The target is the bacillithiol system redox-active protein YtxJ from Candidatus Nomurabacteria, or possibly one domain of it: MKNFLKPTTLLEIIEHSVKEPVLVFKHSLTCPISAGAYIRMNHGIEKKLIKYPVYIVVVQEKRELSNEIEQILNITHESPQIILIKNKQAIYDASHSDIQVNNIPLK

The starting design is a 94-residue minibinder: NRIARAIIRMLEMQLIEAREVVSIANEEEGDEETDEFVEIFFELAIRQVKQIIERFERSGADPEAIRAARRILRRLQQQFEAFRRWRAARDNNQ

The two are predicted to dock like this:
């Protein structure tokens, strides 16, 4: 079961954000905090508490994409991190233990 | 010692996270991916604590910090063992 979108390019994400708000989840394979965040995000998607498509970016596998997200959206990289993007702009971000499904804006 | 206390505080937060991820797995009864990620969480957390203990011992850290890290390691190992037993018992019910 795959609850996350796996992006190829930043452009894919940005163009999607014009059609509807999207989340980006930056995930680290070697961090227990990030494994916990993954479990919480996956649960939120399965329970339909997260209303947006969620792209997953595994930092170890997609380093250049992770760097582009930081540069283009002007959001300092953290891992784990979620970023809500609407109309090509980051409108919310949270990292580490601040990643909570109930805190994600419902616009 | 401020660095060691900050590290111990981070490890204590991992114990709190351990309870939450197990609670989620209970709600997601039968979801193999969730169960697998809970095991990954414990494996990563336990390995991280072991590495921190080794670093504390090499650097001559305050014995109180080493004792605290070892206590956290034991609690994580106990929770992991309990989760594995719970998972095995639940799977036999399917």
């Amino acid at each position: 079961m795959k609850n996350f979108l796996k992006p190829t390019t930043l452009l894919e994400i940005i163009e999607h954000s014009v059609k509807e708000p999207v989340l980006v989840f930056k995930h680290s394979l070697t961090c227990p905090i990030s494994a916990g965040a993954y479990i919480r995000m996956n649960h939120g998607i399965e329970k339909k508490l997260i209303k947006y498509p969620v792209y997953i970016v595994v930092v170890q596998e997609k380093r250049e994409l992770s760097n582009e997200i930081e540069q283009i959206l002007n959001i300092t990289h953290e891992s784990p991190q979620i970023i809500l993007i609407k109309n090509k702009q980051a409108i919310y971000d949270a990292s580490h233990s601040d990643i909570q499904v109930n805190n994600i804006p419902l616009k | 010692n401020r660095i060691a206390r900050a590290i111990i505080r981070m490890l204590e937060m991992q114990l709190i996270e351990a309870r939450e991820v197990v609670s989620i797995a209970n709600e997601e009864e039968g979801d193999e991916e969730t169960d697998e990620f809970v095991e990954i969480f414990f494996e990563l957390a336990i390995r991280q604590v072991k590495q921190i203990i080794e670093r504390f011992e090499r650097s001559g850290a305050d014995p109180e910090a080493i004792r605290a890290a070892r206590r956290i390691l034991r609690r994580l190992q106990q929770q992991f063992e309990a989760f594995r037993r719970w998972r095995a018992a639940r799977d036999n019910n399917q």

The site is mostly helical, running from target P32 to K47, with nearby loop residues such as T30. It offers nonpolar surface at P32 and I39, an aromatic ring at Y38, and polar or charged groups at R40, H43, E46 and K47. The binder meets it with helices 1 and 2, and every substitution below is in the binder. All structures and binding outcomes here are computed, not measured.

## Mutant 1: positions 28 and 33

What happens with E28→M and E33→H? On helix 1, E28 hydrogen-bonds to target H43 and lies near the like-charged E46. On helix 2, E33 rests against target Y38 and hydrogen-bonds to it.

Prediction: The mutant is a better predicted binder and becomes the best design so far. M28 trades the hydrogen bond for packing against both H43 and E46, while H33 preserves the Y38 interactions. Relief of charge repulsion may help, though the two effects cannot be separated.

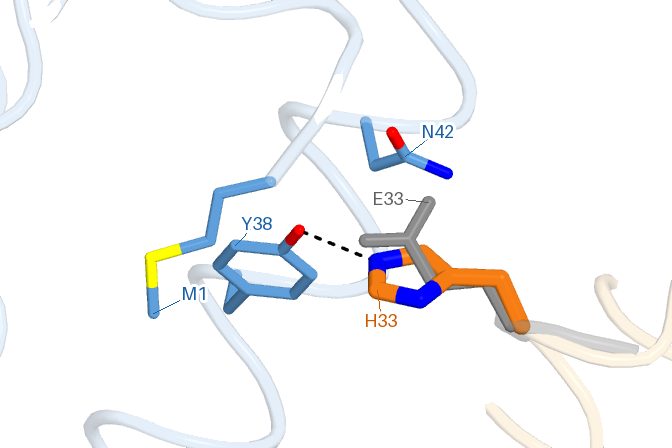
E33→H beside target M1, Y38 and N42, with the old side chain gray, the new one orange and target residues blue. Each close-up shows one of several predicted models, with close polar atoms joined by dashes; the text follows the consensus of the predictions, so the two can differ.

## Mutant 2: positions 17 and 24

How do E17→Y and I24→Y fare? On helix 1, E17 touches target G36 and forms a salt bridge with R40, while I24 lies against target I39, R40 and H43.

Prediction: Predicted binding is greatly reduced, and no reliable pose emerges. Tyrosine cannot supply the salt bridge, and either ring may be too bulky.

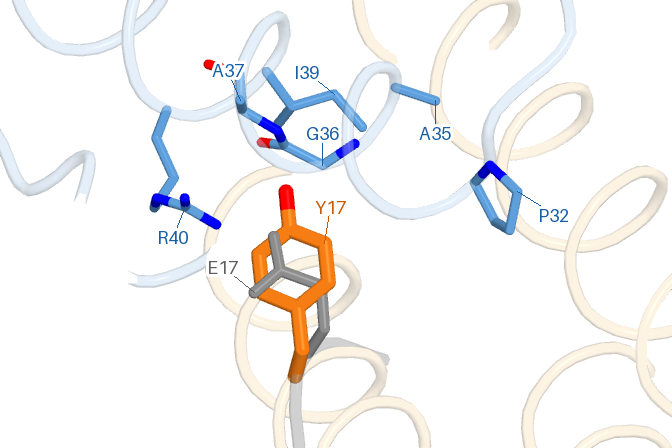
E17→Y, laid onto the earlier design's pose, near target P32, G36, I39 and R40.

## Mutant 3: positions 21 and 45

What follows from V21→M and A45→K? V21, on helix 1, contacts target I39, and A45, on helix 2, grazes target P32.

Prediction: This is a far poorer predicted binder, with no dependable placement on the target. Both side chains grow, so crowding is plausible.

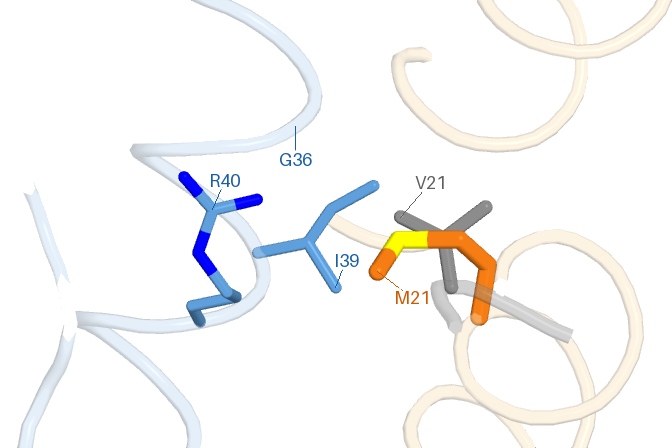
V21→M with target G36, I39 and R40.

## Mutant 4: positions 24 and 41

What do I24→H and F41→L do? I24 sits against target I39, R40 and H43, and F41, on helix 2, covers target P32 and A35.

Prediction: Predicted binding falls sharply, leaving the pose uncertain. Histidine brings polarity next to I39 and leucine offers less surface to P32; either could be responsible.

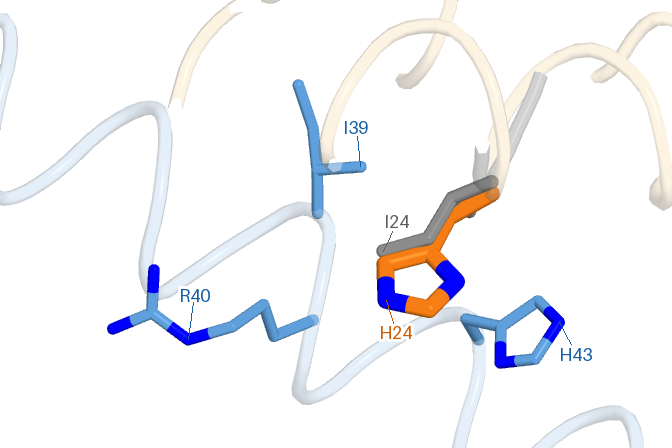
I24→H with target I39, R40 and H43.

## Mutant 5: positions 20, 27 and 41

What about E20→K, E27→P and F41→I? On helix 1, E20 leans on target R40 and E27 hydrogen-bonds to target H43. F41 contacts target P32 and A35.

Prediction: The mutant is a much poorer predicted binder and lacks a trustworthy pose. Lysine may repel R40, proline tends to disrupt helices, and isoleucine lacks the flat ring that suits P32.

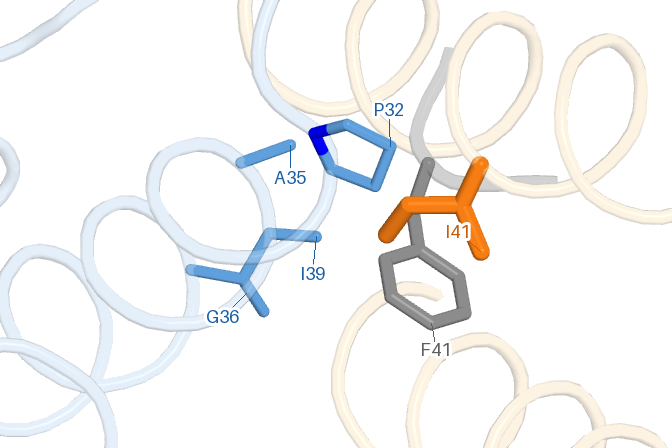
F41→I with target P32, A35, G36 and I39.

## Mutant 6: positions 27 and 48

What is the effect of E27→L and Q48→S? E27 hydrogen-bonds to target H43, and Q48, on helix 2, rests on target P32.

Prediction: Predicted binding is reduced. L27 only brushes H43 and K47, and S48 makes no lasting contact. Leucine's inability to hydrogen-bond and serine's short reach may both contribute.

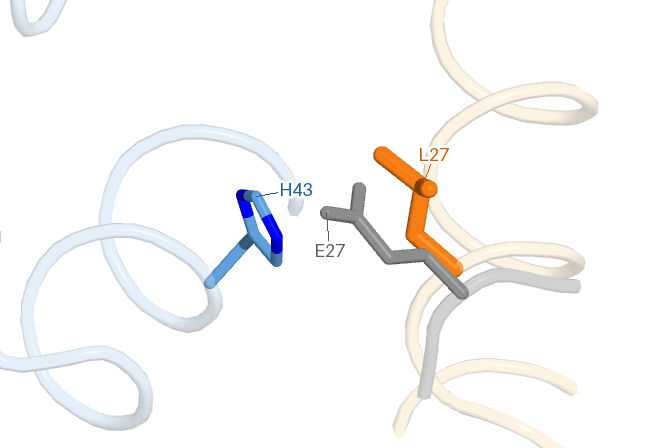
E27→L beside target H43.

## Mutant 7: positions 27, 33 and 48

What if E27→L comes with H33→T and Q48→V? E27 and H33 hydrogen-bond to target H43 and Y38, respectively, and Q48 touches target P32.

Prediction: This is a far poorer predicted binder. V48 still reaches P32 and binder E20 gains a salt bridge with R40, but L27 and T33 hardly meet the target. Losing both hydrogen bonds probably outweighs the gain.

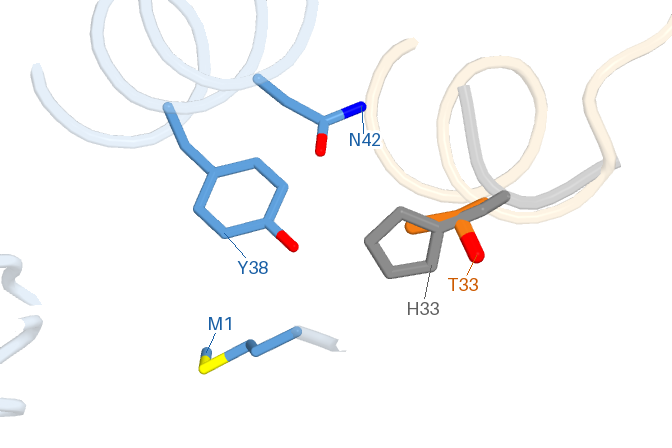
H33→T with target M1, Y38 and N42.

## Mutant 8: positions 24 and 27

How does the binder respond to I24→Q and E27→P? Both original residues contact target H43, with I24 also touching I39 and R40.

Prediction: Predicted binding drops steeply, and no credible pose is found. Glutamine is less hydrophobic than isoleucine, and proline may distort helix 1 while removing the hydrogen bond to H43.

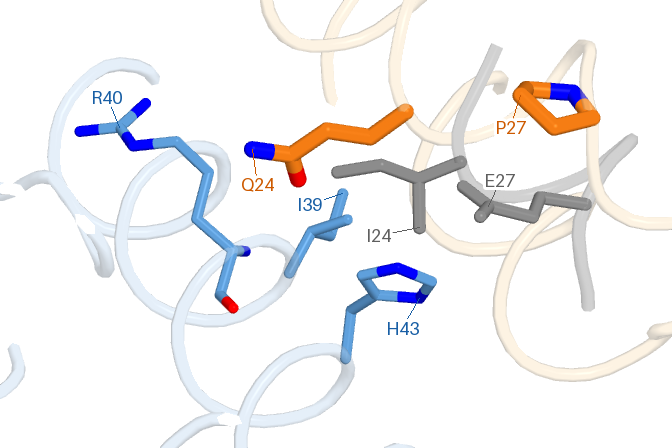
I24→Q and E27→P with target I39, R40 and H43.

## Mutant 9: positions 27 and 45

What comes of E27→R and A45→L? E27 hydrogen-bonds to target H43, while A45 lies at the fringe of target P32.

Prediction: The result is a much poorer predicted binder whose position is unresolved. Arginine may be repelled by target K47, and leucine, like lysine earlier, may be too large for position 45.

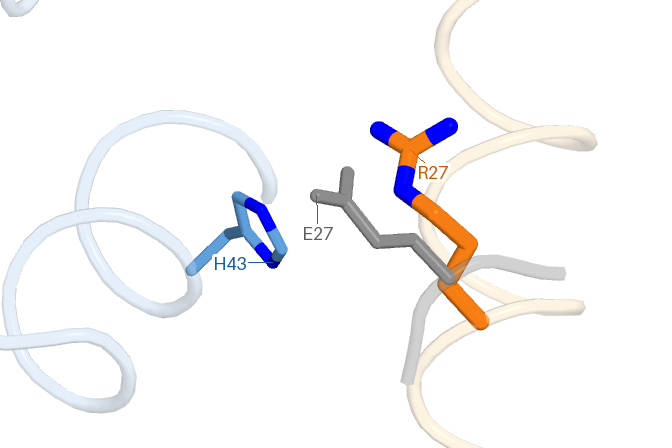
E27→R beside target H43.

## Mutant 10: positions 24, 41 and 44

What happens with I24→L, F41→M and L44→F? I24 contacts target I39, R40 and H43. On helix 2, F41 and L44 share target P32, also touching A35 and T30, respectively.

Prediction: Predicted binding is greatly reduced. L24 loses I39, M41 only skims P32, and F44 keeps P32 without T30. The binder shifts, gaining contacts through E27 and M28 but losing those of Q14 with target P32 and E17 with target G36. Side-chain shape seems to matter even when all the residues stay hydrophobic.

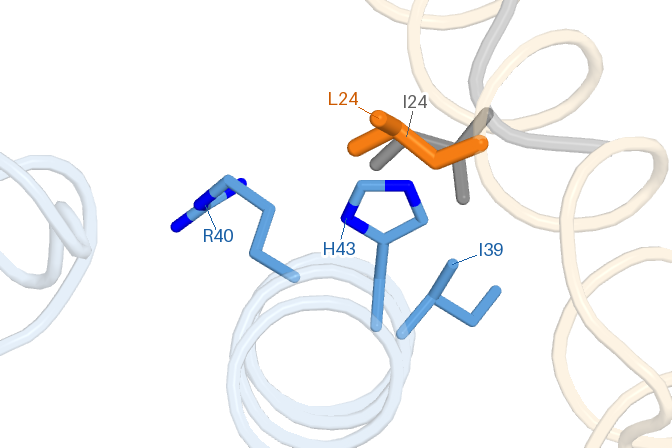
I24→L with target I39, R40 and H43.

## Mutant 11: positions 27, 37 and 41

How do E27→L, F37→L and F41→H fare? E27 hydrogen-bonds to target H43. On helix 2, F37 lies against target Y38 and I39, and F41 against target P32 and A35.

Prediction: The mutant is a far poorer predicted binder. L37 retains both partners, but L27 scarcely reaches the target, H41 holds only A35, and binder H33 loses Y38. Weakened contact at several points probably adds up.

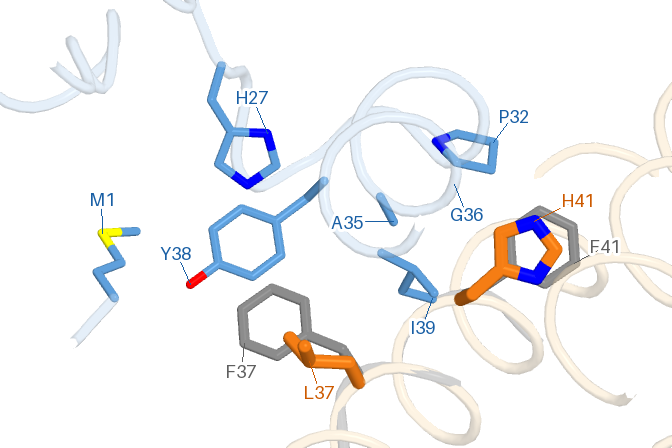
F41→H and F37→L near target P32, A35, Y38 and I39.

## Mutant 12: positions 28, 33 and 37

What about M28→E, H33→Y and F37→L? M28 lies against target H43 and E46, H33 hydrogen-bonds to target Y38, and F37 touches Y38 and I39.

Prediction: Predicted binding is essentially unchanged, and mutant 1 remains the best design so far. Y33 keeps the Y38 hydrogen bond, adds one to the backbone of target M1, and touches target K2 and N42. L37 keeps its partners. E28 regains its H43 hydrogen bond, but it and binder D31 sit near the like-charged E46, so gains and costs may cancel.

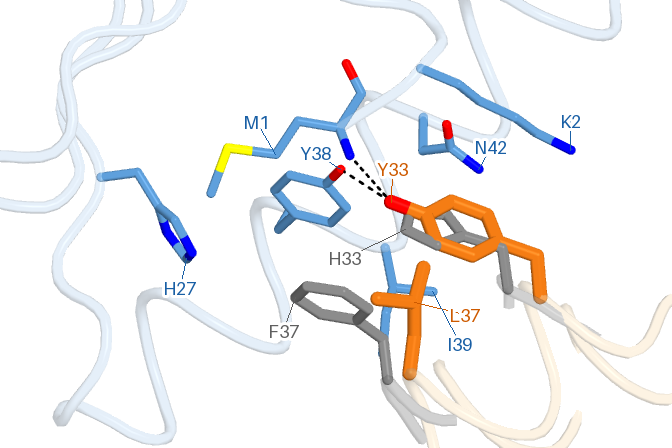
H33→Y and F37→L near target M1, K2, Y38, I39 and N42.

## Mutant 13: positions 14 and 24

What do Q14→T and I24→F do? On helix 1, Q14 touches target P32, and I24 contacts target I39, R40 and H43.

Prediction: Predicted binding falls a long way. T14 still meets P32, while F24 keeps I39 and H43 but loses R40. The ring may fit poorly, though this small contact change hardly explains so large a drop.

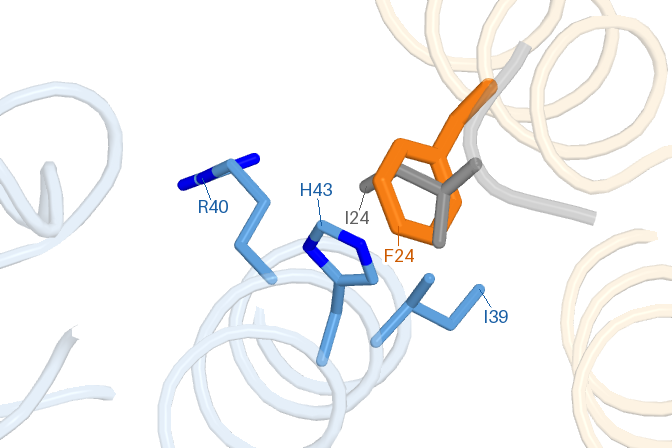
I24→F with target I39, R40 and H43.

## Mutant 14: positions 34, 38 and 48

What follows from T34→V, V38→I and Q48→Y, all on helix 2? T34 and V38 graze target I39, T34 also brushes target N42, and Q48 rests on target P32.

Prediction: This is a much poorer predicted binder, with no convincing pose. Tyrosine might crowd P32, but the subtler substitutions cannot be ruled out.

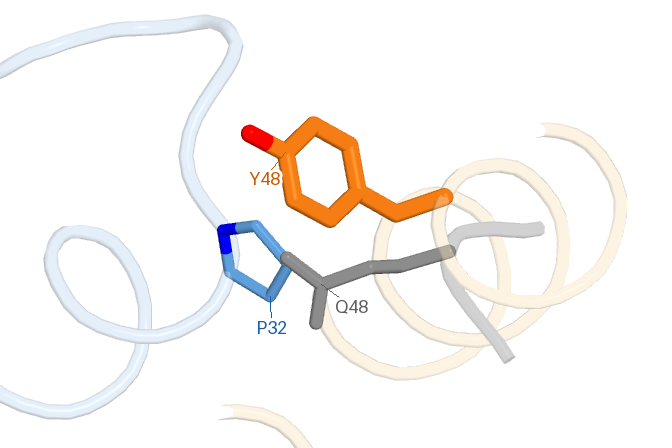
Q48→Y beside target P32.

## Mutant 15: positions 24, 33 and 37

What is the effect of I24→M, H33→F and F37→N? I24 touches target I39, R40 and H43, H33 hydrogen-bonds to target Y38, and F37 lies against Y38 and I39.

Prediction: Predicted binding is sharply reduced. M24 and N37 keep the same partners, and binder F41 gains target G36. F33 touches target M1 and Y38 but cannot form the hydrogen bond. That loss, or polar asparagine against I39, may be costly.

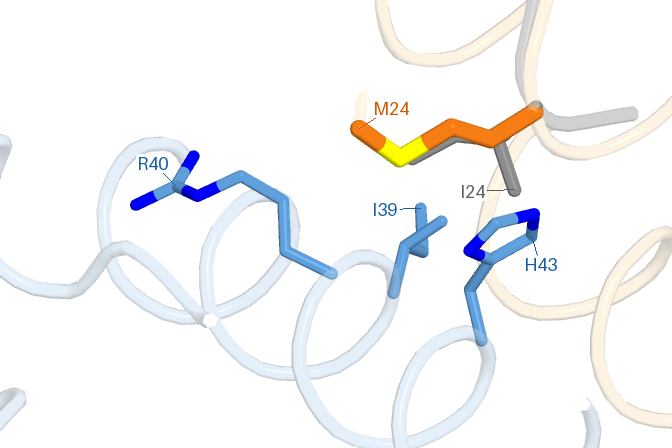
I24→M with target I39, R40 and H43.

## Mutant 16: positions 17 and 44

What comes of E17→D and L44→Q? E17 forms a salt bridge with target R40, and L44 lies against target T30 and P32.

Prediction: The mutant is a far poorer predicted binder and cannot be placed reliably. Aspartate may be too short for the salt bridge, and glutamine too polar for P32.

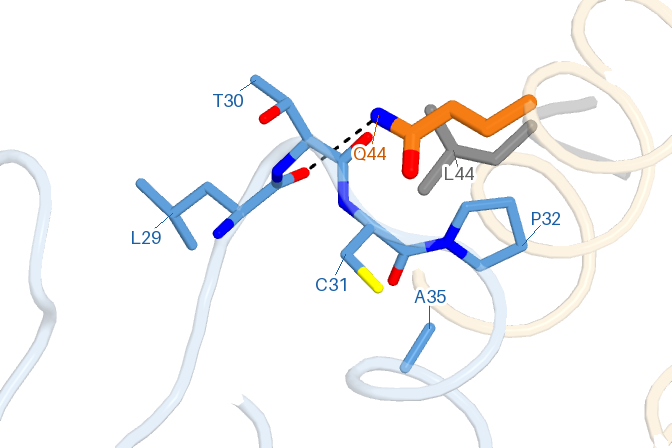
L44→Q near target T30, C31, P32 and A35.

## Mutant 17: positions 14, 27 and 70

How do Q14→L, E27→D and R70→K fare? Q14 touches target P32, E27 hydrogen-bonds to target H43, and R70, on helix 3, has no persistent target contact.

Prediction: Predicted binding is improved, and all three substitutions carry forward. L14 reaches target I33 as well as P32, and D27 keeps the H43 hydrogen bond while forming a salt bridge with target K47. Binder E20 gains a salt bridge with R40, F41 loses A35, and K70 stays off the interface. Added nonpolar contact and charge pairing probably help, though no substitution is tested alone.

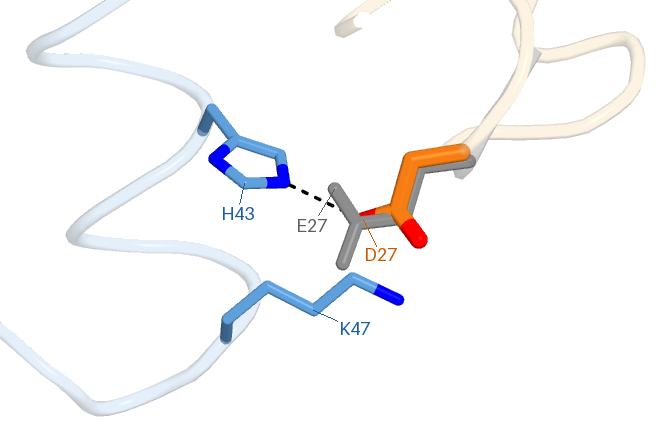
E27→D with target H43 and K47.

## What the target wants

Mutant 17 is the best design overall, carrying Q14→L, E27→D, E28→M, E33→H and R70→K. It is a far better predicted binder than the start, with a confidently modelled interface.

Its sequence is: NRIARAIIRMLEMLLIEAREVVSIANDMEGDEHTDEFVEIFFELAIRQVKQIIERFERSGADPEAIRAAKRILRRLQQQFEAFRRWRAARDNNQ

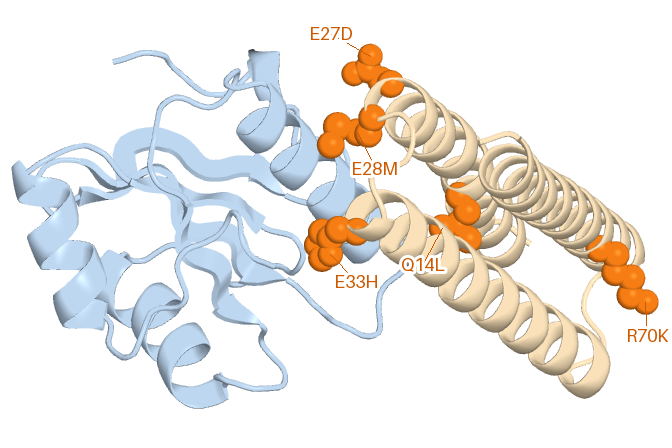
The final complex, with the target pale blue, the binder pale orange and side chains that differ from the start as orange spheres.

The predictions favor nonpolar cover for two parts of the target: binder L14, F41 and L44 around P32, supported by Q48, and binder V21, I24 and F37 around I39. Every mutant replacing I24 or F41 is a far poorer predicted binder, although each also carries other substitutions. Leucine appears tolerable at position 37.

Around this packing, the predictions favor glutamates at binder positions 17 and 20 facing target R40, and aspartate at 27 pairing with target H43 and K47. They also favor uncharged methionine at 28 beside target E46, and a hydrogen-bonding ring at 33, histidine or perhaps tyrosine, against target Y38.

They weigh against proline in helix 1, positive charge facing R40 or K47, polar replacements in the nonpolar patches, and extra bulk at binder positions 21, 24 and 45.